Client: The target is a DUF2203 family protein from Archaea.

Target sequence: MASNKTIKQEFAKKYFTIEEAERFLPKIKKILKRTIKLNKALELLSSIEIEVYDEDYENLKKVTKINKQFHKLSYEFYANIEKIEDMGCMITDLEIGIVDFLHKSHGKDILLCWNLGEKRIRCWHELDSDCAFRKPILNLNRAGRF

Starting minibinder: PIIITIYKAEDGKIVEKLYVEDDDGKELYFRIEAEPDSDDVDKAFEFILEALFDYIEDFLNSDD

Consultant: All the structures and binding outcomes we discuss are computed, and none is measured.

Client: The first trial puts Glu46→Ala and Phe53→Tyr in the binder's helix. What happens?

Consultant: The variant is predicted to bind worse, so the starting design remains the incumbent, our best so far. Alanine gives up Glu46's packing and salt bridge with target Lys65. Tyr53 still lies against target Gln69 and adds a hydrogen bond to the Lys65 backbone, but binder Leu60 loses target Leu73. The losses may outweigh the new bond.

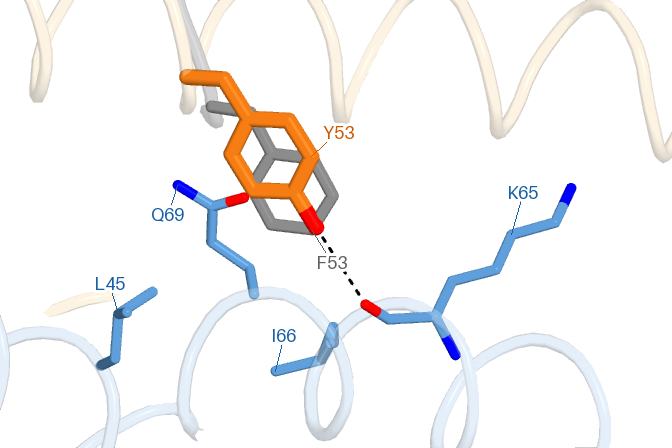
Binder Phe53→Tyr, with the old side chain gray, the new one orange, and target Leu45, Lys65, Ile66 and Gln69 blue. The close-ups each come from a single predicted structure, whose polar contacts are dashed; the discussion ignores those that don't recur across predictions.

Client: What about Pro36→Ile in a loop, with Leu60→Asn in the helix?

Consultant: Computed binding goes down sharply, and the variant cannot be placed reliably on the target. In the incumbent, Pro36's backbone hydrogen-bonds to target Tyr57, while Leu60 nestles against target Lys37, Leu38 and Leu73. Polar asparagine probably suits those leucines poorly, though either substitution could be responsible.

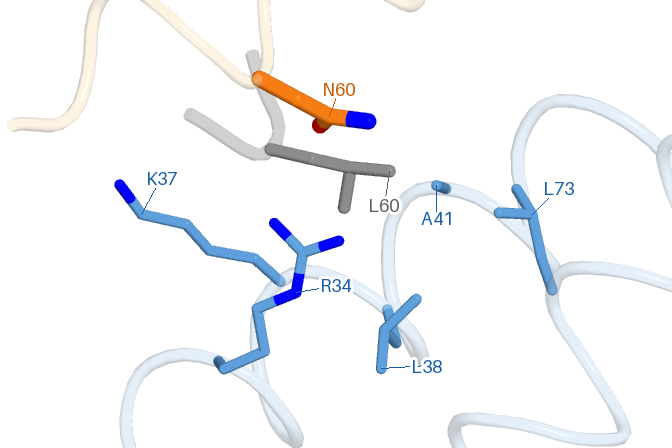
Binder Leu60→Asn, overlaid on the incumbent's pose, near target Arg34, Lys37, Leu38 and Leu73.

Client: And Glu50→Asp with Asn61→Tyr, both helical?

Consultant: Predicted binding is about the same, and the incumbent stays. Neither acid at position 50 keeps hold of the target. Tyr61 replaces a hydrogen bond to target Arg34 with packing. Binder Lys8 gains a salt bridge to target Asp54 as binder Asp42 loses one to target Lys62, so the changes may cancel.

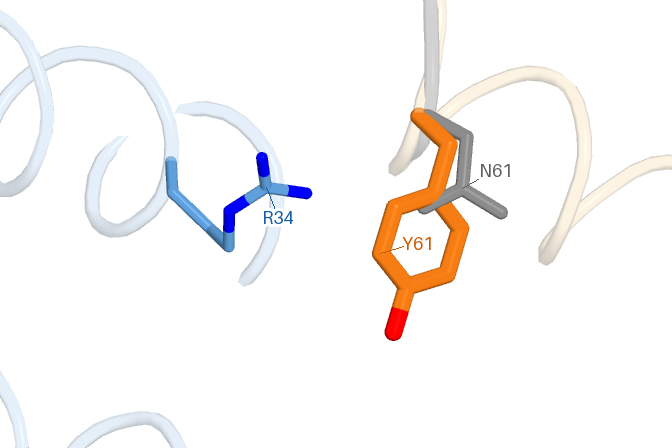
Binder Asn61→Tyr beside target Arg34.

Client: How does Ile4→Lys in the first strand fare with Leu52→Lys in the helix?

Consultant: The calculation strongly disfavors the pair and finds no dependable bound arrangement. Ile4 ordinarily pairs its backbone with target Glu49 and Glu51 and rests its side chain on Ile50, while Leu52 grazes target Ile48. Placing charges beside these nonpolar residues is probably costly.

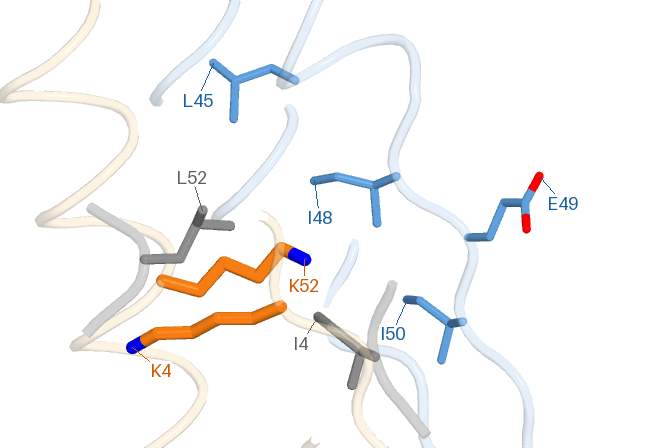
Binder Ile4→Lys and Leu52→Lys, overlaid on the incumbent's pose, with target Leu45, Ile48, Glu49 and Ile50.

Client: What do Val41→Trp and Leu49→Gln do in the helix?

Consultant: Their predicted effect is strongly negative. Val41 sits against target Tyr57, whereas the much larger tryptophan only brushes target Asn59. Gln49 keeps leucine's contact with target Lys65 but loses Ile66, and binder Asp42's salt bridge to target Lys62 disappears. Lost nonpolar packing at either position could contribute.

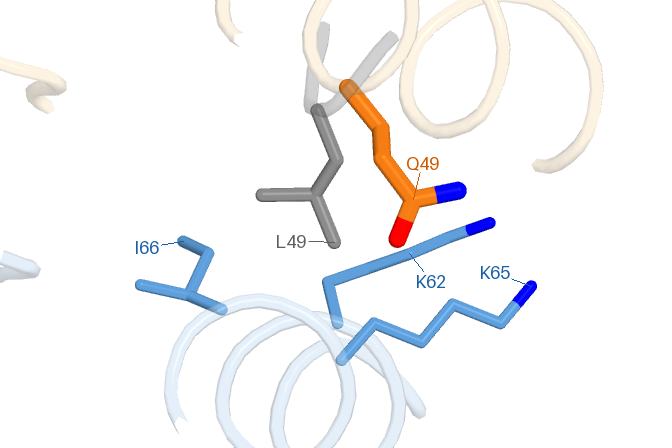
Binder Leu49→Gln with target Lys62, Lys65 and Ile66.

Client: Suppose the first strand takes Ile2→Val and the helix Leu52→Asp?

Consultant: That design is predicted to bind far worse, and its position on the target is uncertain. Ile2 normally touches target Leu44 and Ile48, with backbone hydrogen bonds to Ser47 and Glu49. Valine offers less nonpolar surface, and Asp52 would bring a charge near target Ile48. Both are plausible causes.

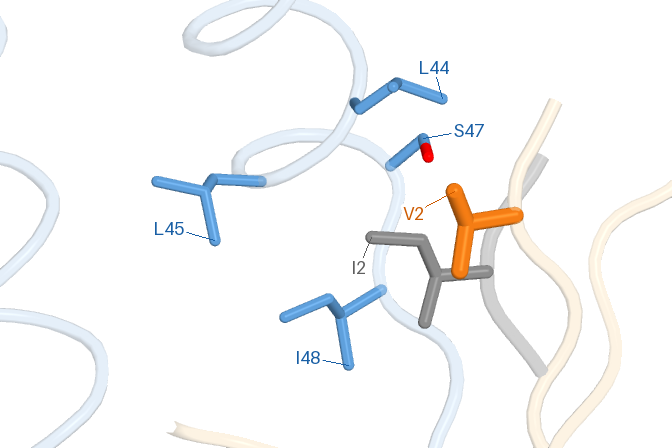
Binder Ile2→Val, overlaid on the incumbent's pose, with target Leu44, Leu45, Ser47 and Ile48.

Client: And Asp22→Val in the second strand, with Phe59→Ala in the helix?

Consultant: Computed binding falls steeply, with no trustworthy complex to inspect. Asp22 only skims target Leu44 in the incumbent, but Phe59 lies against target Lys37 and Lys40. An aromatic ring can cover the hydrocarbon stems of lysines as alanine cannot, which may explain part of the drop.

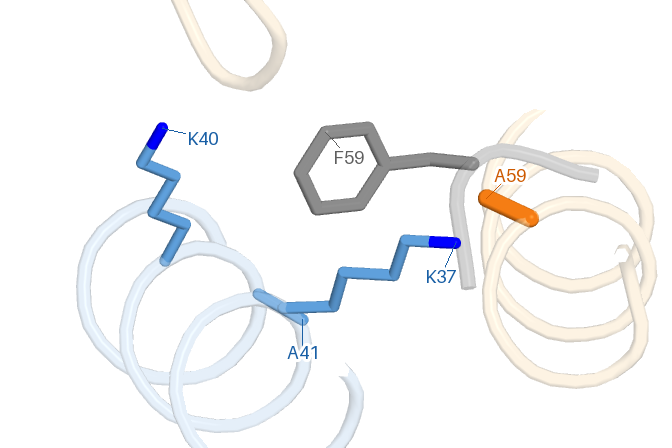
Binder Phe59→Ala with target Lys37, Lys40 and Ala41.

Client: What comes of Ile4→Trp in the first strand and Ile56→Glu in the helix?

Consultant: They are heavily disfavored by the calculation. Yet Trp4 preserves the strand pairing and the contact with target Ile50, and Glu56 keeps target Leu45 while adding a hydrogen bond to Gln69. Binder Leu60 does lose target Leu73, but the contacts hardly explain so large a drop. Tryptophan's bulk or a charge beside target Leu45 may matter.

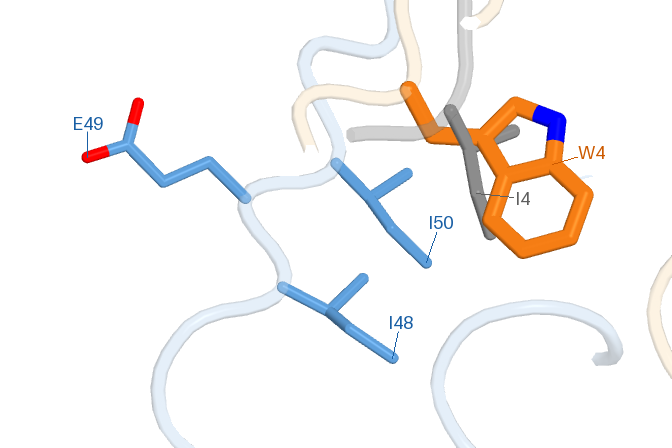
Binder Ile4→Trp with target Ile48, Glu49 and Ile50.

Client: How about Pro1→Gln and Ile14→Ser, in the first and second strands?

Consultant: Computed binding goes down. Where proline scarcely reaches the target, Gln1 meets its Ser47 and hydrogen-bonds to its Glu49. However, the small, polar Ser14 loses isoleucine's contact with target Tyr57, suggesting that covering this ring is worth more than a bond at the binder's tip.

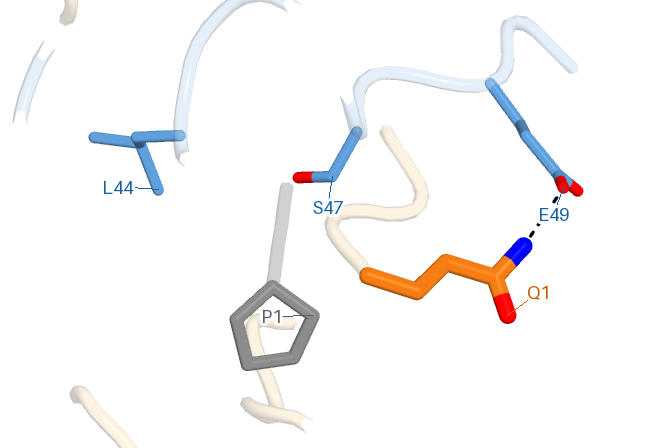
Binder Pro1→Gln with target Leu44, Ser47 and Glu49.

Client: And Ile3→Met in the first strand, alongside Ile56→Leu in the helix?

Consultant: The predicted effect is large and negative. Met3 loses isoleucine's faint contacts with target Glu49 and Glu51, while Leu56 retains target Leu45 and adds Ala41. These modest shifts don't account for the result.

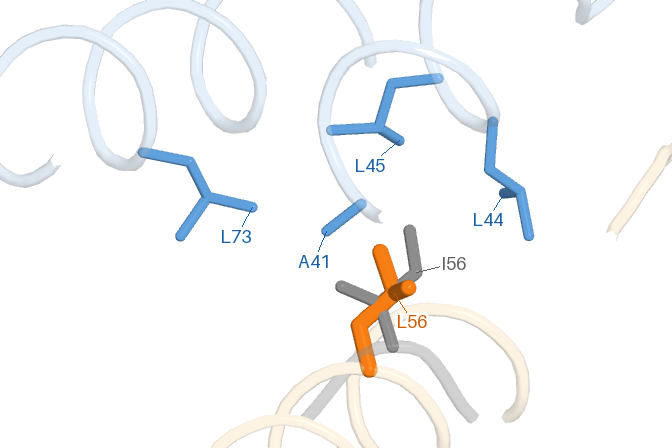
Binder Ile56→Leu with target Ala41, Leu44, Leu45 and Leu73.

Client: What if the helix carries Leu52→Val and Leu60→Asp?

Consultant: The design is predicted to bind worse. Val52 grazes target Ile48 much as leucine does. Asp60 forms a salt bridge with target Arg34 but abandons Leu38 and Leu73, and binder Phe59, Asn61 and Ser62 also lose contacts. Charge pairing here seems a poor replacement for nonpolar packing.

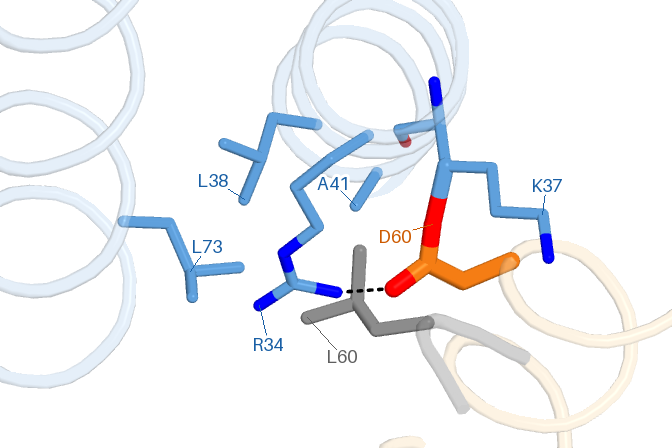
Binder Leu60→Asp with target Arg34, Lys37, Leu38 and Leu73.

Client: What does Phe53→Tyr give with another helix substitution, Phe59→Asn?

Consultant: The calculation disfavors it. Tyr53 again hydrogen-bonds to the backbone of target Lys65, and binder Leu60 again loses target Leu73. Asn59 offers a backbone hydrogen bond to target Lys37 in place of the ring's packing against Lys37 and Lys40, probably a poor exchange.

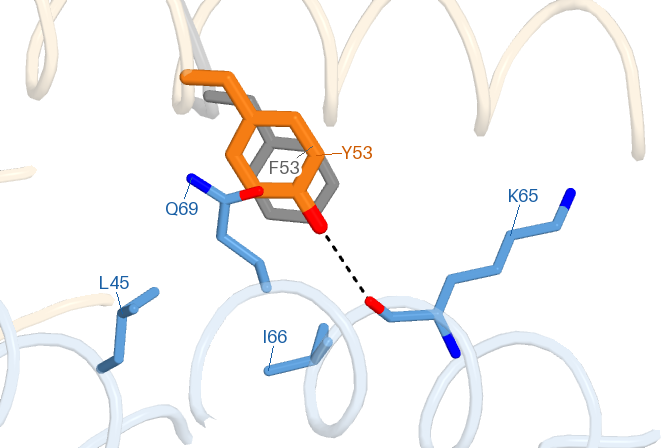
Binder Phe53→Tyr with target Leu45, Lys65, Ile66 and Gln69.

Client: And Glu46→Asp with Leu60→Ile, also in the helix?

Consultant: Computed binding goes up, and this becomes the incumbent. Asp46, though shorter, keeps the packing and salt bridge with target Lys65. Ile60 holds on to target Leu38 and Leu73, and trades the Lys37 contact and a backbone hydrogen bond to Arg34 for packing against Arg34 and Ala41. Its branching may fit this patch better, but the two substitutions aren't tested apart.

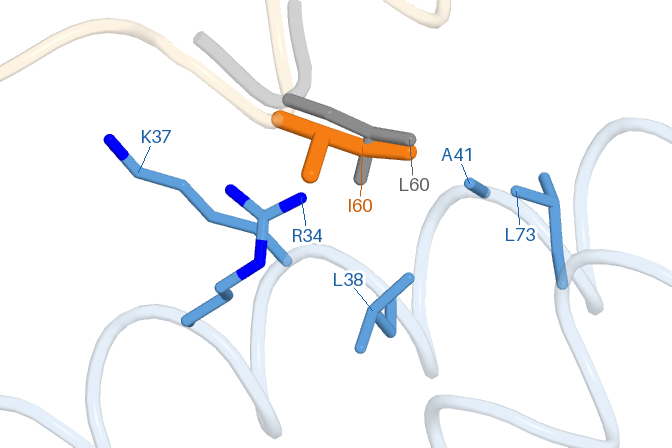
Binder Leu60→Ile with target Arg34, Leu38, Ala41 and Leu73.

Client: On that incumbent, what follows from Phe53→Ile and Phe59→Met in the helix?

Consultant: The predicted effect is negative. Phe53 touches target Leu45 and Gln69 in this incumbent, but isoleucine reaches only Gln69. Met59 leaves target Lys37 and Lys40 for Ala41, which binder Ile60 no longer touches. Other contacts come and go, but the broad rings appear to suit these surfaces better.

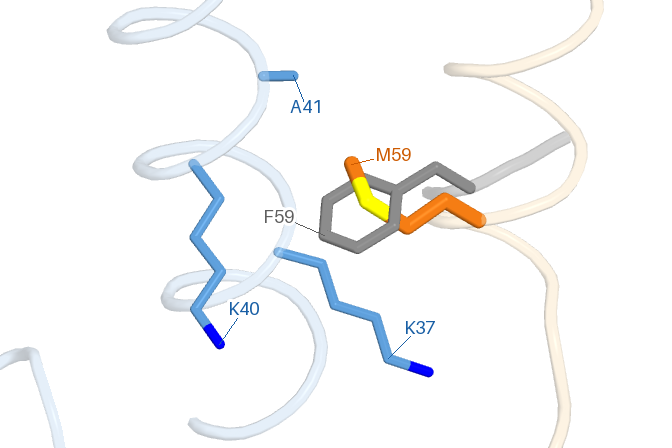
Binder Phe59→Met with target Lys37, Lys40 and Ala41.

Client: How about Ile3→Leu in the first strand and Asp23→Pro in a loop?

Consultant: This variant is predicted to bind better, so both substitutions join the incumbent. Leu3 lies against target Glu49 as well as Glu51, which isoleucine already reaches. Pro23 meets target Lys40, where aspartate has no lasting contact. Binder Ile2 gains target Leu45, and binder Asp24 and Glu57 form salt bridges with target Lys37 and Arg34, respectively. Proline may steady the loop, though the credit belongs to the pair.

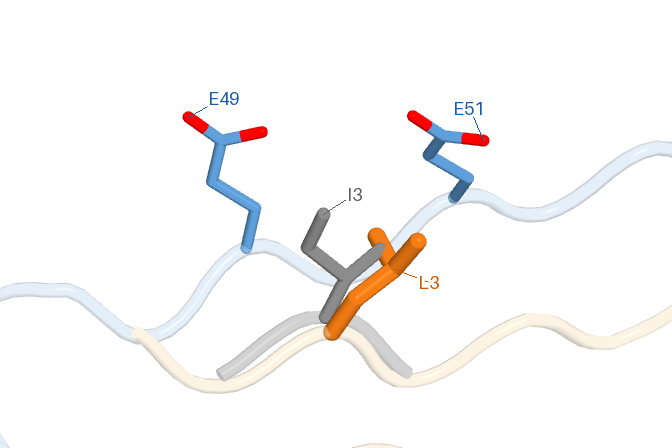
Binder Ile3→Leu with target Glu49 and Glu51.

Client: What happens when Leu49→Gln and Ile56→Leu come together in the helix?

Consultant: Computed binding is essentially unchanged, and neither is kept. Gln49 exchanges packing against target Lys65 and Ile66 for a hydrogen bond to the Lys65 backbone, while Leu56 stays on target Leu45. Their earlier partners, Val41→Trp and Ile3→Met, may therefore lie behind those steep drops, although the incumbent now differs.

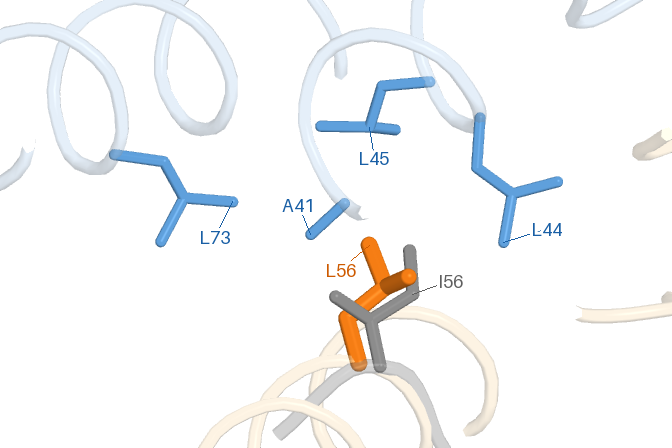
Binder Ile56→Leu with target Ala41, Leu44, Leu45 and Leu73.

Client: And Leu3→Tyr in the first strand, with Leu52→Glu in the helix?

Consultant: Predicted binding is far worse. Tyr3 keeps target Glu49 but loses Glu51, and despite some new packing elsewhere, binder Ile2 loses target Leu44, Leu45 and Ser47. Glu52 only brushes target Ile48. Every charge tried at 52 accompanies a large drop, always with a second substitution, so leucine may be supporting the binder's fold or the nonpolar rim of the interface.

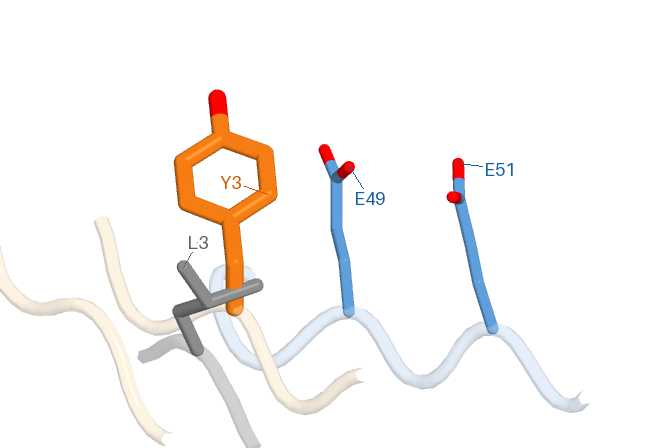
Binder Leu3→Tyr with target Glu49 and Glu51.

Client: What about Phe30→Tyr in the third strand and Ser38→Met in the helix?

Consultant: The predicted effect is roughly neutral, leaving the incumbent in place. Neither ring at 30 engages the target. Unlike serine, Met38 reaches target Tyr57, and binder Val41 and Phe45 pick up the target's own Leu60, but the extra packing brings no clear benefit.

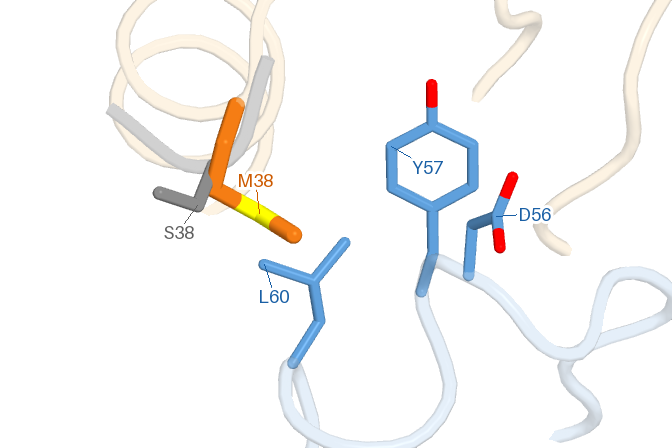
Binder Ser38→Met with target Asp56, Tyr57 and Leu60.

Client: Which design is best overall?

Consultant: The one carrying Ile3→Leu, Asp23→Pro, Glu46→Asp and Leu60→Ile. It is predicted to bind far better than the start, with a confidently modelled interface.

Final sequence: PILITIYKAEDGKIVEKLYVEDPDGKELYFRIEAEPDSDDVDKAFDFILEALFDYIEDFINSDD

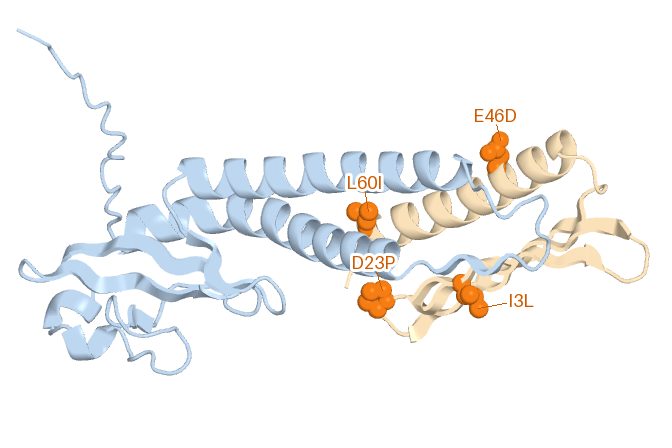
The whole final complex, with the target pale blue, the binder pale orange and the side chains that differ from the start as orange spheres.

Client: So what does this target want from a binder?

Consultant: The predictions favor a strand paired backbone to backbone with target Glu49, Glu51 and Tyr53. Its branched nonpolar residues Ile2, Ile4 and Ile6 cover target Leu44, Leu45, Ile48, Ile50 and Val52, while Leu3 lies along the glutamates. Binder Ile14 and Val41 cover target Tyr57, and Pro23 meets target Lys40.

In the helix, they favor aromatic rings at 53 and 59, against target Gln69 and the Lys37 and Lys40 pair, respectively. Position 56 suits an aliphatic side chain against target Leu45, and 60 suits isoleucine against target Leu38, Ala41 and Leu73. Around this packing, binder acids meet target bases: Asp24 and Asp64 with Lys37, Asp42 with Lys61, Asp46 with Lys65, and Glu57 with Arg34.

Since the substitutions come in pairs, rules for single positions are inferences. Still, the calculation disfavors designs with a charge at 4, 52 or 56, a polar residue at 14, 59 or 60, or tryptophan at 4 or 41, and a new hydrogen bond seldom makes up for lost packing.